# Reshaping a minibinder against ribosome-binding factor A

The target, ribosome-binding factor A from Flavobacteriales: MDSQRQKKVSTLIKKDIGVIIDSFLRNRVFKGVLVSVTKVKTTSDLSQSKVFLSVFPSGKTTELLSFLVKNKFEIKRKFISLVRGQLRVMPEINFLIDDSLDYIEKIENVIKNGGENPIKK

The starting binder, 66 residues long: SPEERARLFAELIAEYDRYRRALSEFADFVSNTSVEEQVDEYFRLRDAHNQAKSDLIAAFDRWEAQ

Backbone model:
């Protein structure tokens, strides 16, 4: 179970880092790519926060993740500036892909096949 | 029961349609609007998209459990 402090850190990151990422991408070559922060998980010692990203179209996921990792320092600086004084501890930010897109693809296939898994039956 | 499974599948299709609409609305907003000018609408559409995704997954899990 997340502590009150873990929840506060996760909420601030979920709220504000998505806006920063979107602004960051608008000034670059990722036109037409939608990124959404779907969840944030912060460790109990508040040292790390996992930021899960949903990327549309899904074919842009690897390229976008690589770009965000390469620019993590600048994104983190902008986030720290925005949240000034609201966090006592600044966690390391780690970007991960939300695997729900793979789950959505599974759901789409089930719907297309009228409720049958084509591999099994 | 076959009736329950059919009902849950109809719900799954309905949730999928809602998810596709929410995704389209959010994507259109991001493509056509400066987020800085309408931050509240950005959050509303993002949260609606994420909620629709969660609802879709929940509907699938209910159907699959049958």
């Amino acid at each position: 179970m997340d502590s009150q402090r873990q929840k506060k850190v996760s909420t601030l990151i979920k709220k504000d880092i998505g806006v920063i990422i979107d602004s960051f991408l608008r000034n670059r070559v990722f036109k037409g790519v939608l990124v959404s922060v779907t969840k944030v998980k912060t460790t109990s010692d508040l040292s790390q926060s996992k930021v899960f990203l949903s990327v549309f179209p899904s074919g842009k996921t690897t390229e976008l993740l690589s770009f965000l990792v390469k620019n993590k320092f600048e994104i983190k600086r902008k986030f720290i500036s925005l949240v000034r004084g609201q966090l006592r501890v600044m966690p390391e930010i780690n970007f991960l892909i939300d695997d729900s897109l793979d789950y959505i693809e599974k759901i789409e296939n089930v719907i297309k096949n009228g409720g049958e898994n084509p591999i099994k039956k | 029961s076959p009736e329950e499974r059919a009902r849950l599948f109809a719900e799954l299709i309905a949730e999928y349609d809602r998810y596709r609409r929410a995704l389209s609305e959010f994507a259109d907003f991001v493509s056509n609007t400066s987020v800085e000018e309408q931050v509240d609408e950005y959050f509303r559409l993002r949260d609606a998209h994420n909620q629709a995704k969660s609802d879709l997954i929940a509907a699938f899990d209910r159907w699959e459990a049958q």

The binder's two helices and connecting loop face a target helix spanning K14 to R26, strands carrying L34 to T38, S54 and F56, and a helical stretch from S100 to I111 with the loop beyond it.

All structures and binding outcomes here are computed predictions, not measurements. Each variant modifies the best design so far and is compared with it. Substitutions are always in the binder.

## F to Y at position 9, Y to F at 19, L to I at 23, F to Q at 60

Binder F9 rests on target I111, G114 and G115, Y19 on target I104, and L23 on target F56. Binder F60 covers target Y103, K106, I107 and V110. The modelled interface deteriorates sharply. No reliable pose emerges, so contacts cannot explain why.

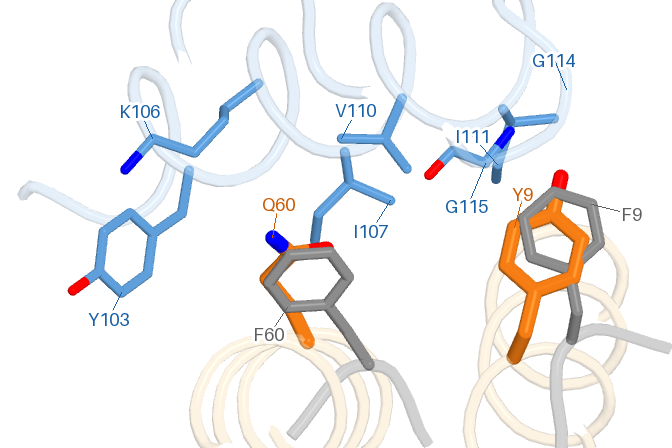
F to Y at position 9 and F to Q at 60 near target I111 and Y103, with old side chains gray, new ones orange and target residues blue. Dashes in these pictures mark polar contacts in a single prediction; some don't hold up in repeat predictions, and the text doesn't count them.

## V to L at position 30, Y to M at 42, D to M at 61

Binder V30 touches target R26 and L34, Y42 meets target V19, and D61 hydrogen-bonds to target Y103. Predicted binding hardly moves, and the variant is set aside. Hydrogen bonds to target R26 and Y103 disappear, perhaps offset by new packing.

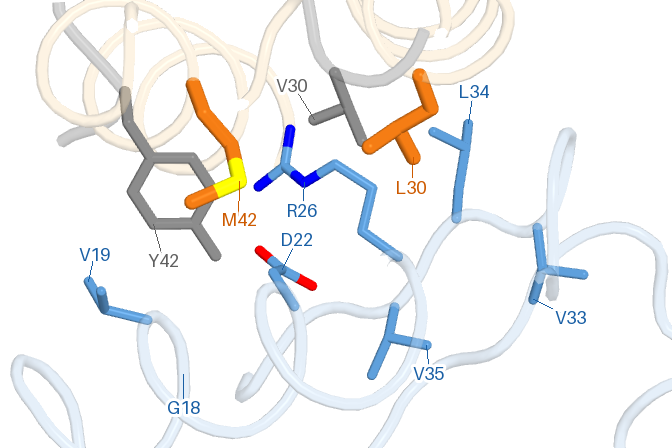
V to L at position 30 and Y to M at 42, near target L34 and V19.

## F to V at position 43, I to V at 57, F to G at 60

Binder F43 lies against target K15 and V19, while I57 and F60 share target Y103. The modelled interface improves, and all three substitutions carry forward. Packing shrinks at these positions, but G60's backbone hydrogen-bonds to target Y103. Smaller side chains may let the helix settle closer.

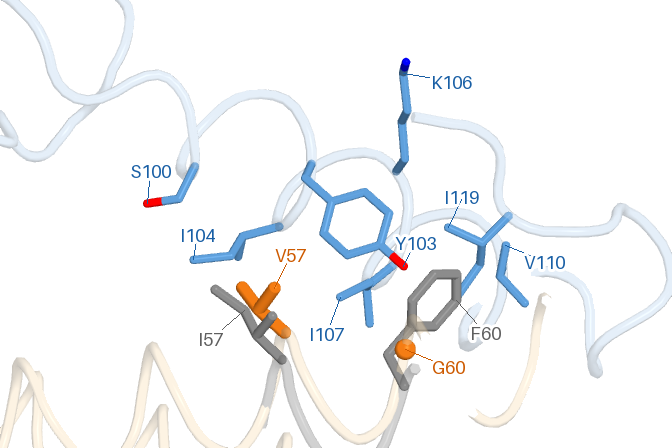
F to G at position 60 and I to V at 57, near target Y103 and I107.

## F to T at position 9, F to W at 26, W to E at 63

Binder F9 contacts target I111, G114 and G115, F26 target L34, and W63 target V110 and I119. This combination is expected to hurt badly. W26 reaches further along the target strand, but T9 and E63 lack stable partners, suggesting that their lost aromatic packing matters more.

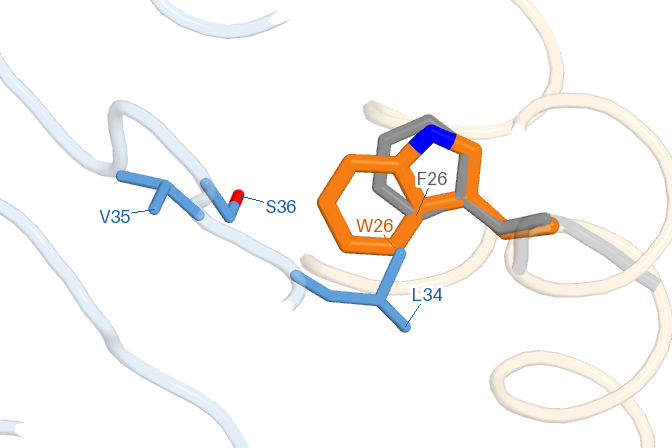
F to W at position 26, beside target L34, V35 and S36.

## F to Q at position 26, A to I at 27, R to P at 46

Binder F26 touches target L34, A27 grazes it, and R46 hydrogen-bonds to target K14's backbone. The modelled interface deteriorates. Q26 and I27 add contacts, but P46 disengages, and proline probably disturbs the helix.

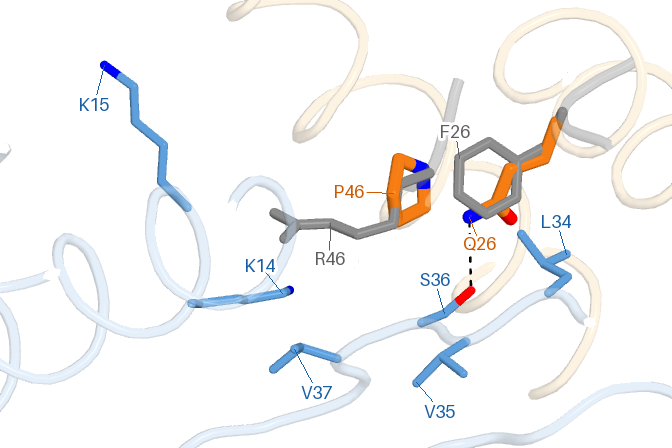
F to Q at position 26 and R to P at 46, near target S36 and K14.

## Y to F at position 42

Binder Y42 sits on target G18 and V19, hydrogen-bonding to G18's backbone. The modelled interface holds level, so tyrosine stays. F42 loses the bond but also touches target D22, suggesting the hydroxyl is dispensable.

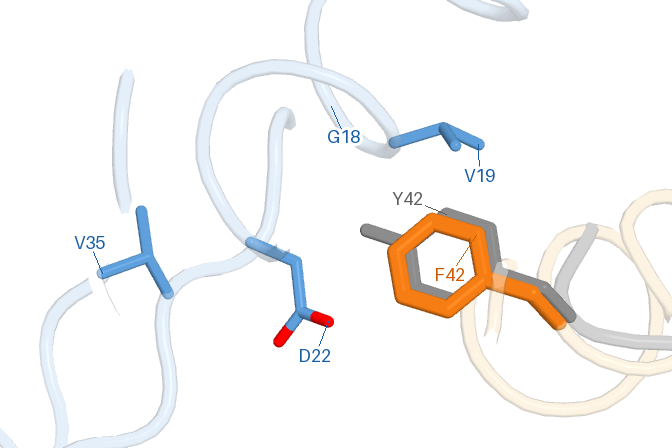
Y to F at position 42, beside target G18, V19 and D22.

## Y to H at position 42

The same tyrosine, against target G18 and V19, now becomes histidine. Predicted binding is essentially unchanged, and Y42 remains. H42 touches only target V19, so the G18 contact appears to contribute little.

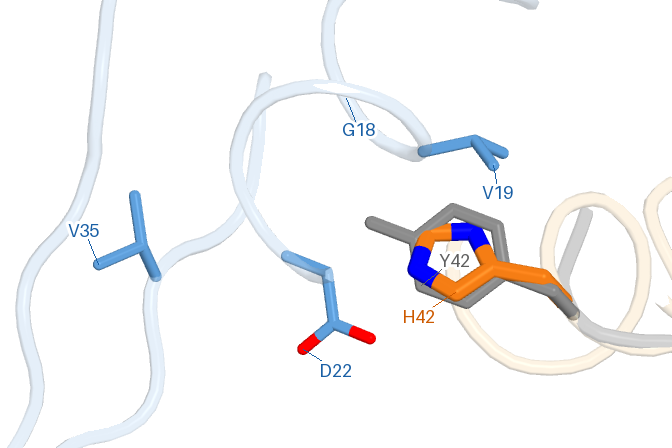
Y to H at position 42, beside target G18 and V19.

## R to M at position 46

Binder R46 leans on target K14 and bonds to its backbone. This substitution is expected to help and is kept. M46 nestles against target K14, S36 and V37, while binder D47 gains a salt bridge to K14. A flexible, uncharged chain plausibly suits this spot better than another positive charge beside lysine.

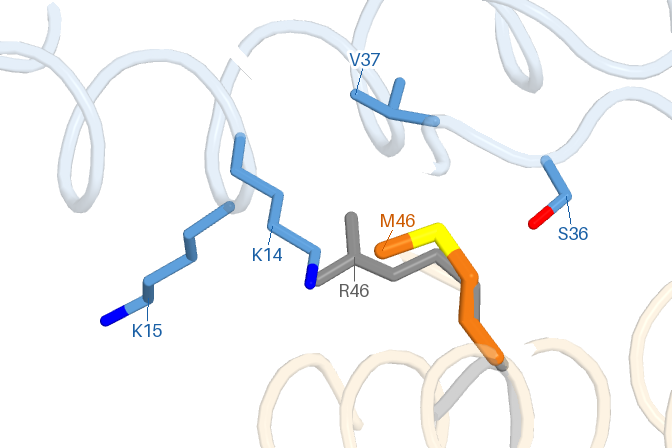
R to M at position 46, among target K14, S36 and V37.

## I to M at position 13, E to D at 36, E to R at 64

Binder I13 touches target I111, E36 hydrogen-bonds to target S23, and E64 meets target Y103. Predicted binding weakens. Although R64 additionally reaches target I119, the shorter D36 loses its hydrogen bond, one possible cause.

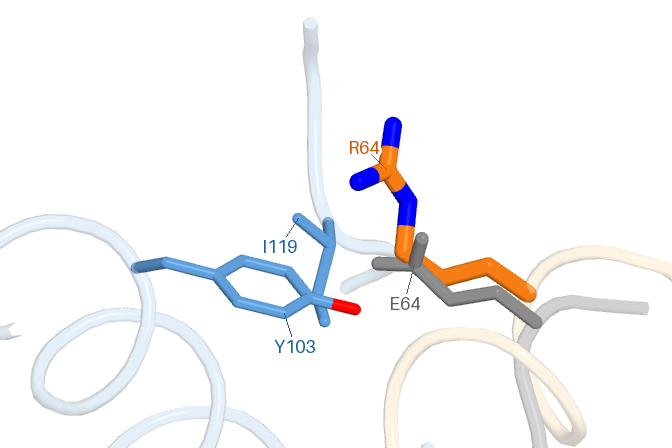
E to R at position 64, near target Y103 and I119.

## Y to F at position 19, K to M at 53, W to Y at 63

Binder Y19 and K53 share target I104, K53 hydrogen-bonds to target S54, and W63 touches target V110. The modelled interface improves, making this the best design so far. F19 adds target F56, M53 lies against target S54 and I104, and Y63 makes only glancing contact. Less polar surroundings for I104 may explain the gain.

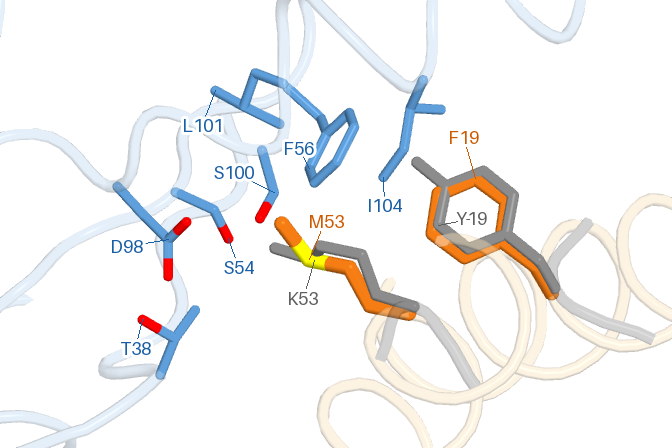
K to M at position 53 and Y to F at 19, near target S54, F56 and I104.

## A to G at position 27, Y to I at 42, G to T at 60, D to E at 61

Binder A27 brushes target L34, Y42 bonds to target G18, and G60 and D61 bond to target Y103. A large deterioration follows in the model. Those hydrogen bonds vanish. Since losing the G18 bond is tolerated elsewhere, disruption around Y103 is a likelier culprit.

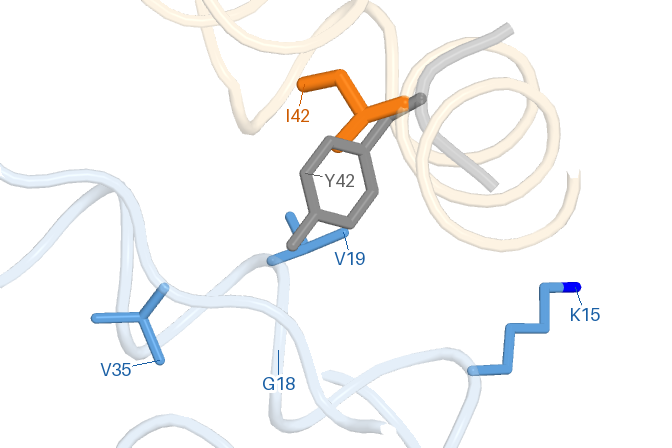
Y to I at position 42, beside target G18 and V19.

## F to L at position 9, Y to W at 16, E to W at 64

Binder F9 spans target I111, G114 and G115, Y16 hydrogen-bonds to target E108, and E64 now contacts target P118 and I119. Together the substitutions are expected to hurt. W64 packs broadly along the target helix, apparently too little compensation when L9 retains only target G115 and W16 loses the hydrogen bond.

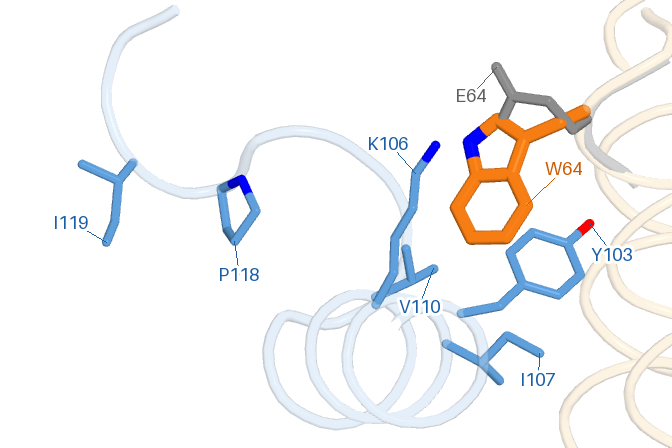
E to W at position 64, near target Y103, K106, I107 and V110.

## V to A at position 35, Y to F at 42, H to Y at 49, E to A at 64

Binder V35 and Y42 share target V19, H49 touches target F56, and E64 meets target P118 and I119. The modelled interface improves, and all four are adopted. A35's backbone bonds to target D22, which F42 also touches, and Y49 lies on target L34 and S36. F42 is neutral when tried alone, so the gain probably involves its companions.

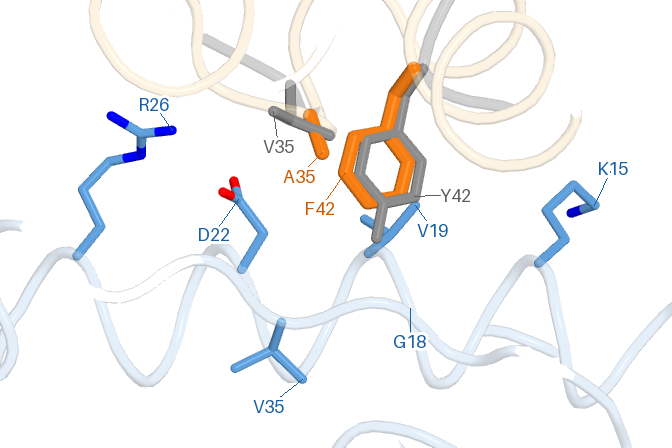
Y to F at position 42 and V to A at 35, near target V19 and D22.

## F to H at position 9, F to I at 42, V to L at 43, V to H at 57

Binder F9 covers target I111, G114 and G115, and F42 target G18, V19 and D22. Binder V43 meets target K15, and V57 target Y103 and I104. Predicted binding falls steeply. H9 disengages, I42 only skims target D22, and H57 loses target I104, all pointing to weakened hydrophobic packing.

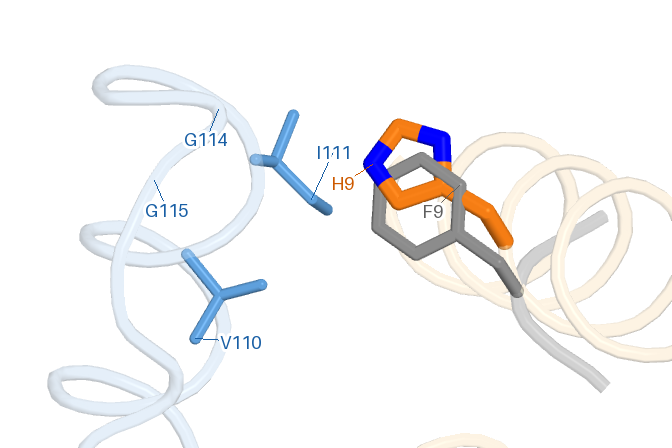
F to H at position 9, near target I111, G114 and G115.

## V to D at position 39, V to W at 43, Y to K at 63

Binder V39 touches target K15 and V19, V43 shares K15, and Y63 now bonds to target G115's backbone. The modelled interface deteriorates. D39 has no lasting contact, and K63 keeps only target I119. Charged side chains may fit these spots poorly.

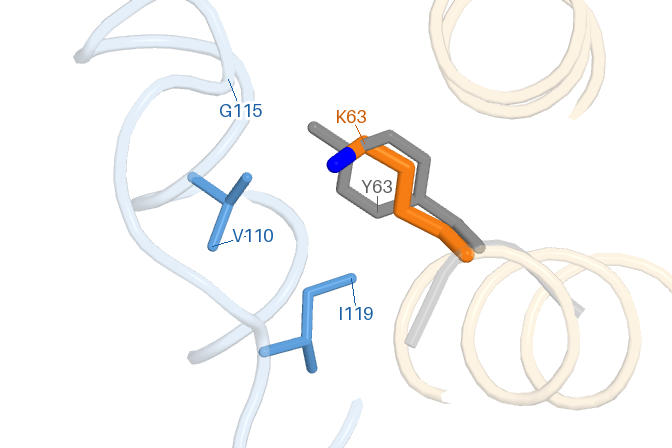
Y to K at position 63, near target G115 and I119.

## N to T at position 50, V to M at 57, G to P at 60

Binder N50 hydrogen-bonds to target S36 and V37, while V57 and G60 meet target Y103. This variant is expected to hurt greatly. Positions 50, 60 and neighbouring 61 lose their hydrogen bonds to the target, and proline may also distort the helix.

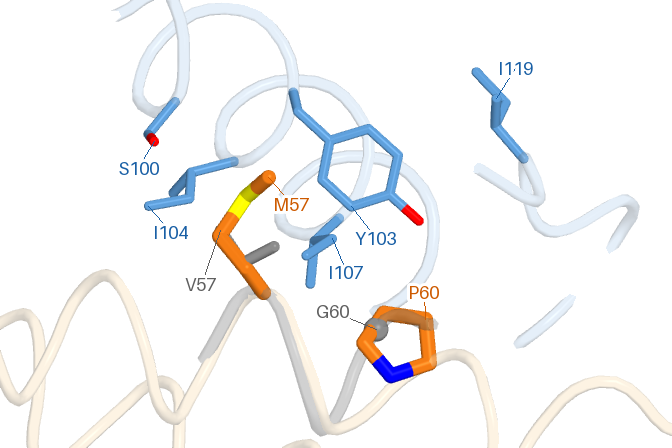
V to M at position 57 and G to P at 60, near target Y103, I104 and I107.

## L to F at position 23, T to N at 33, S to P at 34

Binder L23 touches target F56, while T33 and S34 meet target R26. The modelled interface is about as good as before, and the substitutions are dropped. The loop keeps its contacts, and F23 adds target L34, perhaps balanced by binder F42 losing target D22.

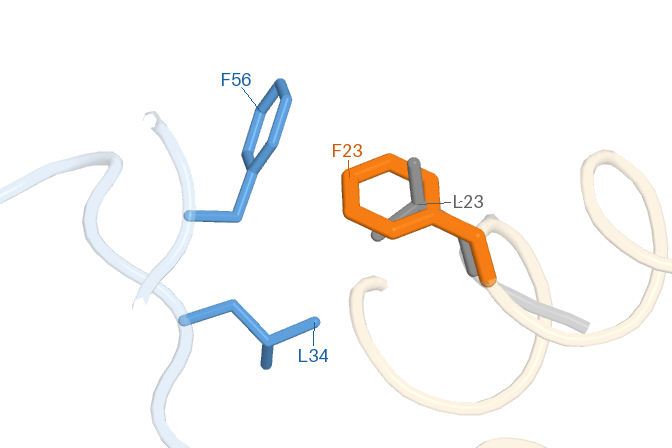
L to F at position 23, beside target L34 and F56.

## The resulting design

The best design overall comes from the variant at positions 35, 42, 49 and 64, and is predicted to bind far better than the start. Its accumulated substitutions give F19, A35, F42, V43, M46, Y49, M53, V57, G60, Y63 and A64.

Its sequence: SPEERARLFAELIAEYDRFRRALSEFADFVSNTSAEEQVDEFVRLMDAYNQAMSDLVAAGDRYAAQ

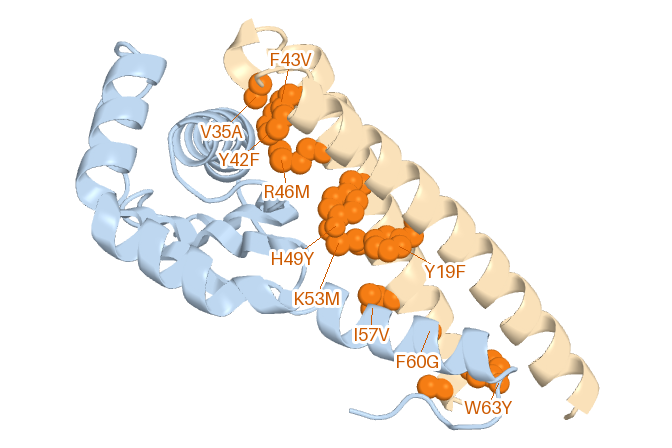
The final complex, with the target pale blue, the binder pale orange and side chains that differ from the start as orange spheres.

## What this target wants

The predictions favor hydrophobic cover along the target's I104 to I111 stretch, supplied by binder F9, L12, F19, M53, L56 and V57. Every variant replacing F9 fares worse, though none changes it alone. Beside target Y103, they favor tiny G60 and hydrogen-bonding D61.

Across the target strands, methionine at binder position 46 has the clearest individual support, alongside N50's hydrogen bonds and aromatic packing from F26 and Y49. Facing target V19, position 42 accepts Y, F or H.

The predictions discourage helical prolines at 46 and 60, isoleucine at 42, and charges at 39 and 63, although each warning rests on combined substitutions.